Student: Which surface of the target does this binder cover?

Tutor: A mostly helical patch on a DUF2267 domain-containing protein from Nostocales, where alanines and larger hydrophobic residues lie among charged ones, many of them acidic. Every structure and binding verdict here comes from computation, not experiment.

Student: The target sequence is: MEYEQFLDAASQLPFIPDRETADAAVKAVLGILASKLDEEQAHQLTDNLPEPLNYQRLHSHQARKLPISADEYIAVICEQFKLDDIQASELIQETLRVTKEAVKDKIQELTSRLPADWSALIEAA

The starting design, an 88-residue minibinder, is: SEEEERERRVRIYKREVRRIIREIAELLRRLAELGEDVEKHEKVLDKYRREFEGADDERLEDFIGGLNKLRSLARSKLKRAIRRRAAQ

This is the structural model for those sequences.
Amino acid sequence: MEYEQFLDAASQLPFIPDRETADAAVKAVLGILASKLDEEQAHQLTDNLPEPLNYQRLHSHQARKLPISADEYIAVICEQFKLDDIQASELIQETLRVTKEAVKDKIQELTSRLPADWSALIEAA
Amino acid sequence: SEEEERERRVRIYKREVRRIIREIAELLRRLAELGEDVEKHEKVLDKYRREFEGADDERLEDFIGGLNKLRSLARSKLKRAIRRRAAQ
Repeated sequence: MEYEQFLDAASQLPFIPDRETADAAVKAVLGILASKLDEEQAHQLTDNLPEPLNYQRLHSHQARKLPISADEYIAVICEQFKLDDIQASELIQETLRVTKEAVKDKIQELTSRLPADWSALIEAA
Repeated sequence: SEEEERERRVRIYKREVRRIIREIAELLRRLAELGEDVEKHEKVLDKYRREFEGADDERLEDFIGGLNKLRSLARSKLKRAIRRRAAQ
């Protein structure tokens, strides 16, 4: 799995205007997800991702898990990228779809200890 | 008794779960009629169908949270699909 596939998925969305924005969006979506996970799970996620999506970039300086809901995750992306909740959900869903292709069967382990709202968000992507 | 109250809560939660499952199933049917891929949503819904009958009250509350999110995702997908069709 190449990083360009992540950028391509984000860039095909009509509200992502350029590749610089796609790069920022992919990093934000996966950075928040990695911060929701504990250290072991974050490594499991990032070990299967291409550069620049590594543990140090996505989980750097995290002392503890970020205590947010799936709806709050969407809201953070709305605010950061000036999107409505439908657009933010679509961006998250497309990024997670490509991520699931990269991590394959390990996605079940990553979602198994998450609350059902997070599991539904990831599994439905 | 406390056991009777817990059993009553389970019955109420299961009724709610069944109601939300029916709503999602209808949304997915509409999406499929519009040509949308709903396979992943259907897999998640089928997981809930298999698991909720044996769940206790705490697990059922968690399931309702997951079903509410799945319903929200299906509604958003439907709005996008309708907008695309209207633009043709």

In the first round, does the binder edit F63W bring stronger binding than the starting design has?

Tutor: Yes, much stronger binding is predicted. F63, on the binder's third helix, has no steady contact with the target, while tryptophan just grazes target A116. The larger ring may fill space at the interface or steady the binder, but so light a touch does not explain so large a gain. F63W is kept, and each round builds on the best design so far.

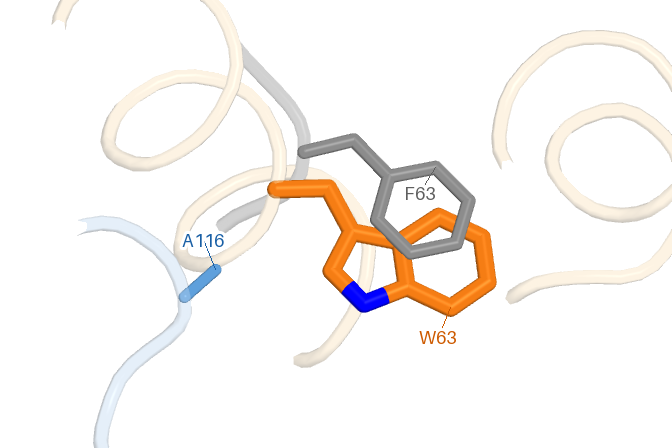
F63W near target A116, with the old side chain gray, the new one orange and target residues blue. Throughout, dashed lines are the polar contacts of just the one model drawn; the description keeps to bonds found in a majority of the models.

Student: Would D62F strengthen the binder's grip on the target?

Tutor: No, it greatly weakens the predicted grip. Binder D62 rests against target A116 and hydrogen-bonds to its backbone. With phenylalanine, no reliable bound arrangement emerges. The ring cannot make that bond and may also be too bulky, so D62 stays.

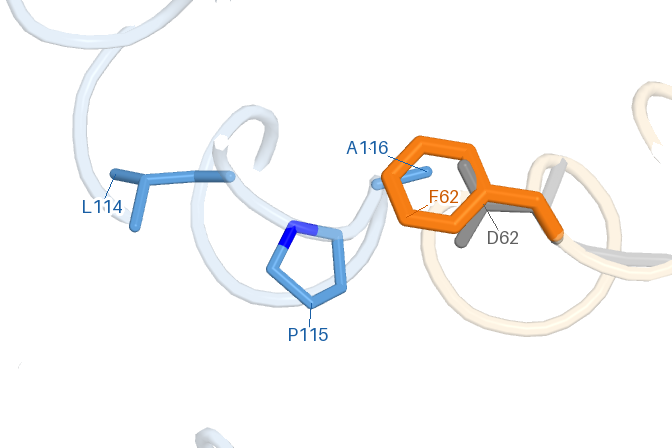
D62F laid onto the earlier design's pose, with target L114, P115 and A116.

Student: Which direction does affinity move with G66R?

Tutor: Sharply downward, in the prediction. Binder G66, on the third helix, lightly touches target A116, D117 and A120, and with arginine the binder's placement becomes uncertain. Glycine has no side chain, which probably lets the two helices approach closely.

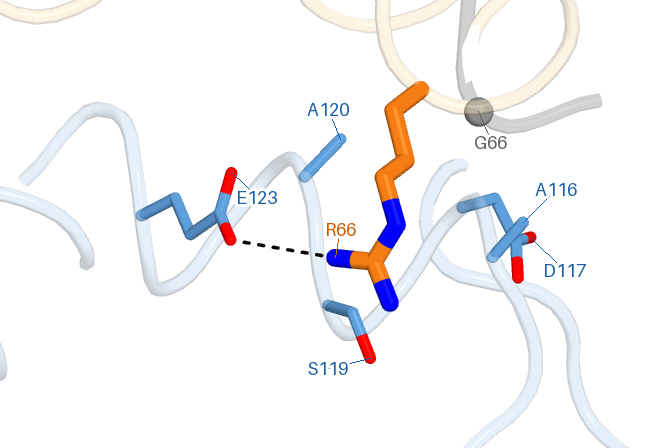
G66R with target A116, D117, S119, A120 and E123.

Student: Does K40Q give stronger binding than the best design so far?

Tutor: No, predicted binding is about the same. K40, on the binder's second helix, lies against target A124 and A125 and hydrogen-bonds to the backbone of A125, but it is also near the target's positive K100. Glutamine keeps only the A124 contact. Relief from repulsion may offset the lost contacts. The design keeps K40.

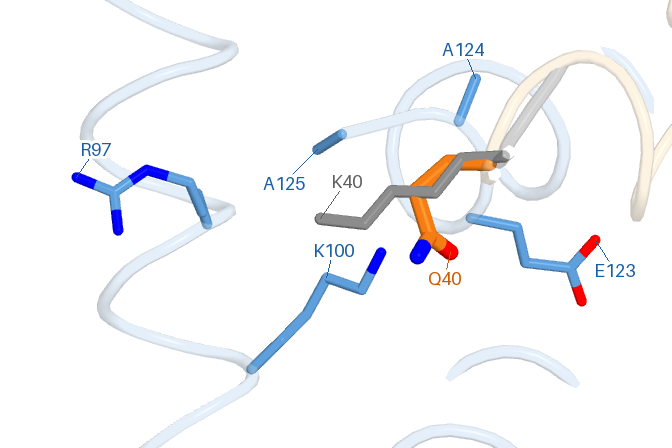
K40Q with target R97, K100, E123, A124 and A125.

Student: Would G66E tighten the hold on the target?

Tutor: No, the modelled hold is far weaker. Glycine's light contacts with target A116, D117 and A120 give way to a complex with no dependable arrangement. Since both a positive and a negative side chain fail here, lack of room is a likelier cause than charge.

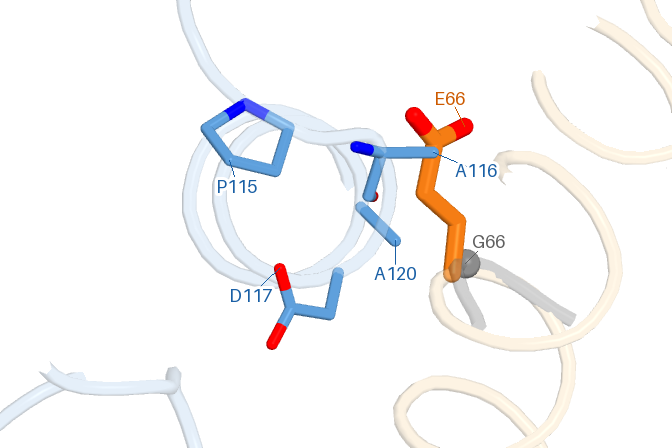
G66E laid onto the earlier design's pose, with target P115, A116, D117 and A120.

Student: Which way does K40D shift affinity?

Tutor: Predicted affinity falls steeply. Lysine reaches target A124 and A125, whereas the aspartate variant cannot be placed with confidence. Neutral glutamine is tolerated, so losing the positive charge is unlikely to be the whole cause. Aspartate is shorter, suits helices less well and may be repelled by target E123.

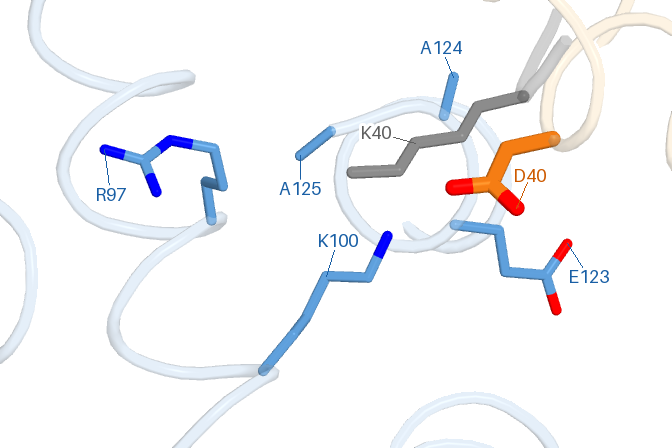
K40D with target R97, K100, E123, A124 and A125.

Student: Does L73N lead to stronger binding?

Tutor: No, computed binding weakens greatly. L73, on the binder's third helix, nestles against target L121, and the asparagine variant finds no convincing fit. A polar amide is probably a poor replacement in this hydrophobic pairing, since burying it costs hydrogen bonds to water.

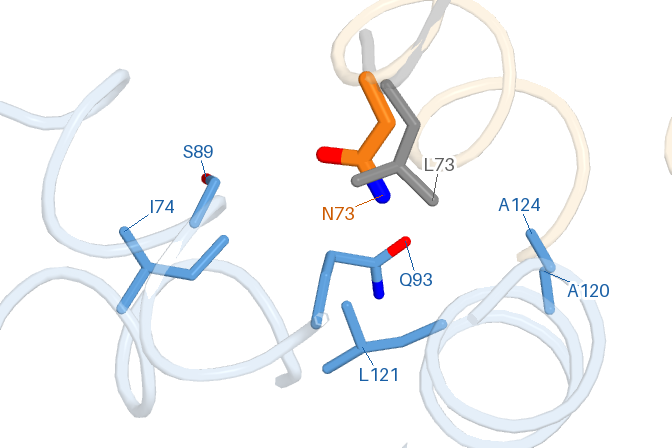
L73N laid onto the earlier design's pose, with target I74, S89, Q93, A120, L121 and A124.

Student: Would L70Y strengthen the grip?

Tutor: No, it is predicted to weaken it. Binder L70 only brushes target A120 and A124, while tyrosine presses against both and against E123. Binder L73 also gains contact with target Q93 and A124, and binder K77 bonds to the A124 backbone. However, binder K40 stops packing against A124 and A125, and binder R80 loses target I86. The large ring seems to shift the binder, so new contacts at one site can come at a cost elsewhere.

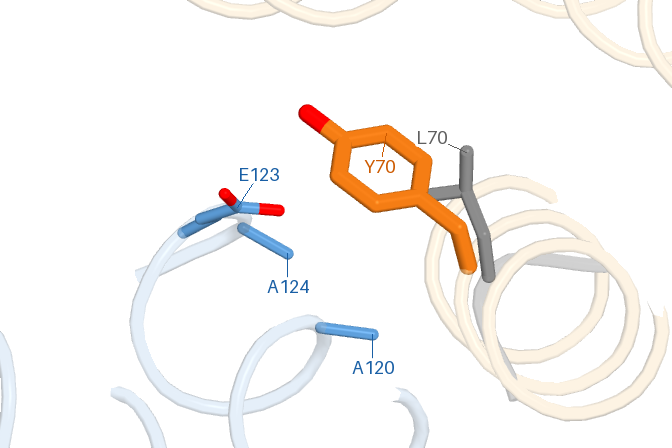
L70Y with target A120, E123 and A124.

Student: Where does affinity go with K79R?

Tutor: Downward, as modelled. Binder K79, far along the third helix, leans on target I86, and arginine does the same with the same charge. The contacts do not explain the decline.

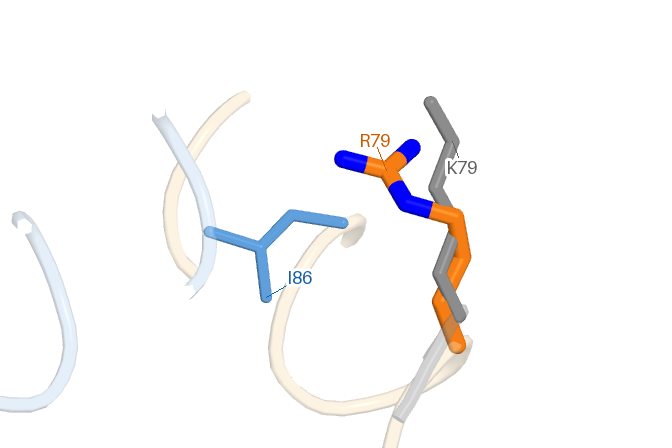
K79R with target I86.

Student: Does R83M make binding stronger than in the best design so far?

Tutor: No, binding is expected to weaken. Binder R83 skims target I86, while methionine makes no lasting contact. A positive side chain may suit this acidic region better, though the small contact change is thin evidence.

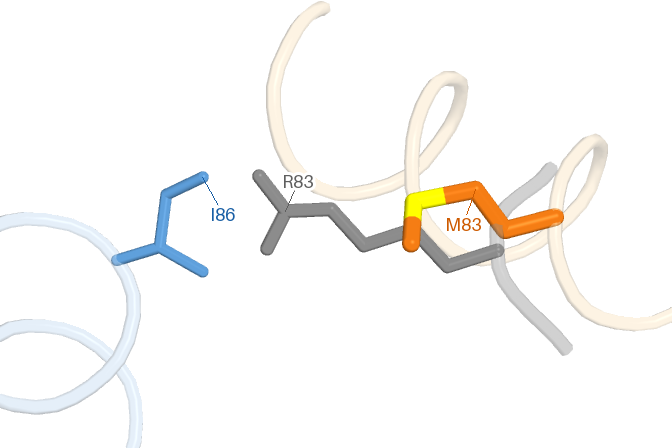
R83M with target I86.

Student: Would L73I improve the hold?

Tutor: No, it loosens the predicted hold. Isoleucine keeps leucine's contact with target L121 and adds A124, but binder K79 comes away from target I86. The loss is milder than with asparagine, which suggests that hydrophobic character matters most and that shape matters too: isoleucine branches nearer the backbone and may seat the helix differently.

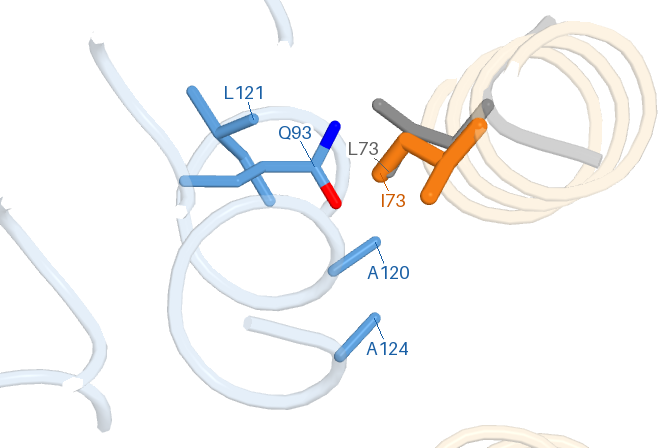
L73I with target Q93, A120, L121 and A124.

Student: In which direction does R80E take affinity?

Tutor: Down, according to the prediction. Binder R80 lies against target I86. Glutamate loses that contact and puts a negative charge near target E90, so repulsion probably contributes.

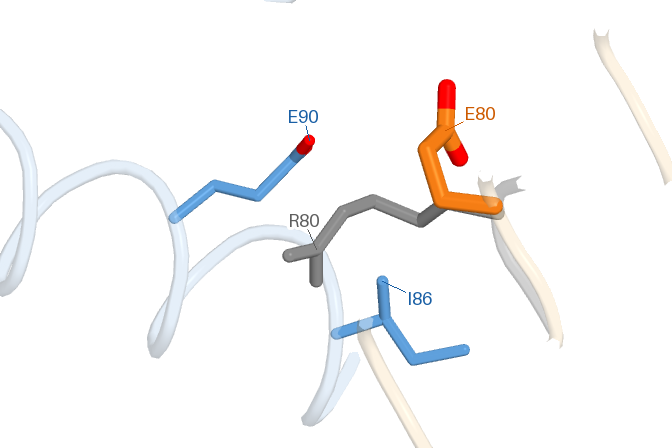
R80E with target I86 and E90.

Student: Does D62E produce stronger binding?

Tutor: No, predicted binding is far weaker. Aspartate's packing and backbone hydrogen bond at target A116 give way to an uncertain complex. Glutamate has the same charge and just one more carbon, so, taken with D62F, this suggests that the site depends on aspartate's short reach. The best design so far still carries only F63W.

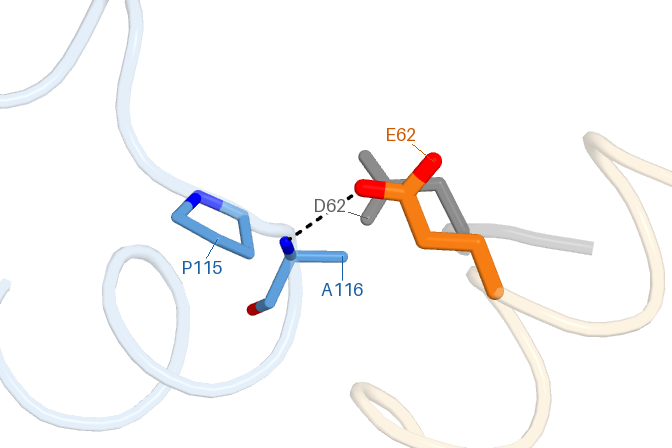
D62E with target P115 and A116.

Student: Would S76N strengthen how the binder grips the target?

Tutor: Yes, it greatly strengthens the modelled grip. S76, on the binder's third helix, hardly reaches target I86. Asparagine settles against I86 and hydrogen-bonds to target S89, while binder L73 gains contact with target Q93. The longer side chain apparently spans a gap that serine cannot and gives its amide a polar partner. S76N is carried forward.

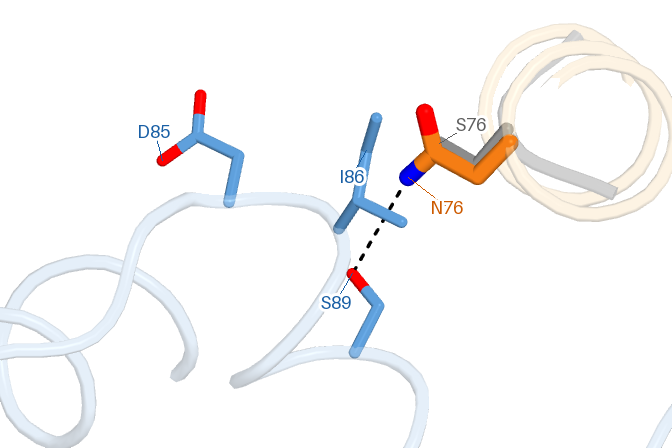
S76N with target D85, I86 and S89.

Student: Which way does affinity move when K69L is added to F63W/S76N?

Tutor: Upward, by a large predicted margin. Binder K69 forms a salt bridge with target D71 and lies against D117, A120 and L121. Leucine gives up the bridge, keeps the other contacts and adds target A70. Further along the helix, binder N76 gains a hydrogen bond to the backbone of target D85, and binder R80 gains bonds to target S89 and the I86 backbone. This largely hydrophobic spot probably suits leucine better than a charged group, and may let the whole helix sit better. K69L is kept.

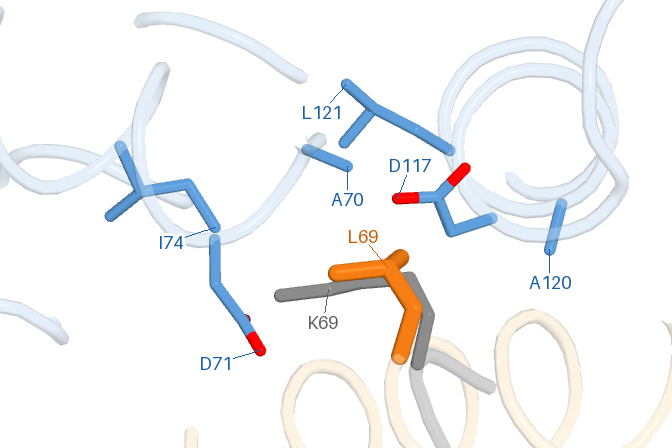
K69L with target A70, D71, I74, D117, A120 and L121.

Student: Does Y48F bring stronger binding than the best design so far?

Tutor: No, computed binding roughly matches it. Y48, on the binder's second helix, makes only glancing contact with target A116 and A120. Phenylalanine has no steady contact, while binder V44 picks up A120. The hydroxyl seems to matter little, and the edit is not kept.

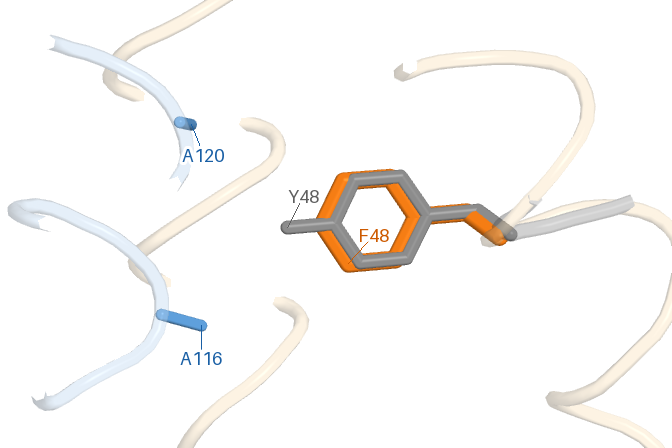
Y48F with target A116 and A120.

Student: Which design is best overall?

Tutor: F63W/K69L/S76N, which has a confidently modelled interface and is predicted to bind far better than the start. Its sequence is: SEEEERERRVRIYKREVRRIIREIAELLRRLAELGEDVEKHEKVLDKYRREFEGADDERLEDWIGGLNLLRSLARNKLKRAIRRRAAQ

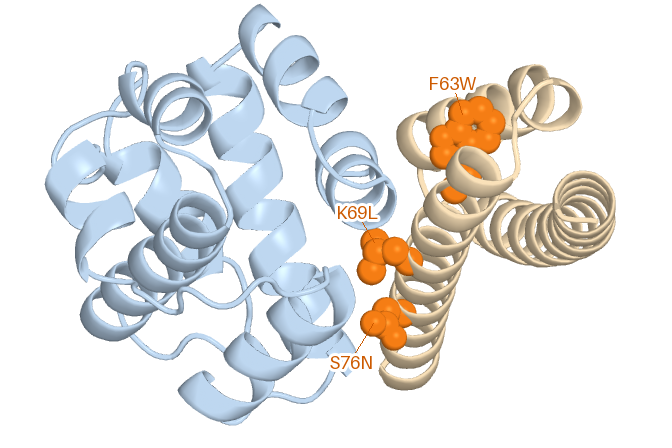
The whole final complex, with the target pale blue, the binder pale orange and the side chains changed by F63W/K69L/S76N as orange spheres.

Student: What does this target want from a binder?

Tutor: The predictions favor a helix with a hydrophobic center and polar contacts on either side. On the binder's third helix, leucines at 69 and 73 cover target L121. On one side, they favor a short aspartate at 62 for the backbone of target A116, tryptophan at 63 and glycine at 66. On the other, asparagine at 76 bonds to target D85 and S89, followed by positive side chains: in the final model, binder K79 rests on target I86, and binder R80 and R83 form salt bridges with target E90 and D84, respectively. The second helix adds K40, H41, V44 and K47 along target E123 to A125, though only K40 is tested among these, and it tolerates glutamine.

The predictions disfavor long side chains at binder position 66, larger replacements at 62, tyrosine at 70, asparagine or isoleucine at 73, methionine at 83, aspartate at 40 and glutamate at 80. Even D62E and K79R, which preserve charge, lower predicted binding, so a side chain's length and shape appear to matter along with its chemistry.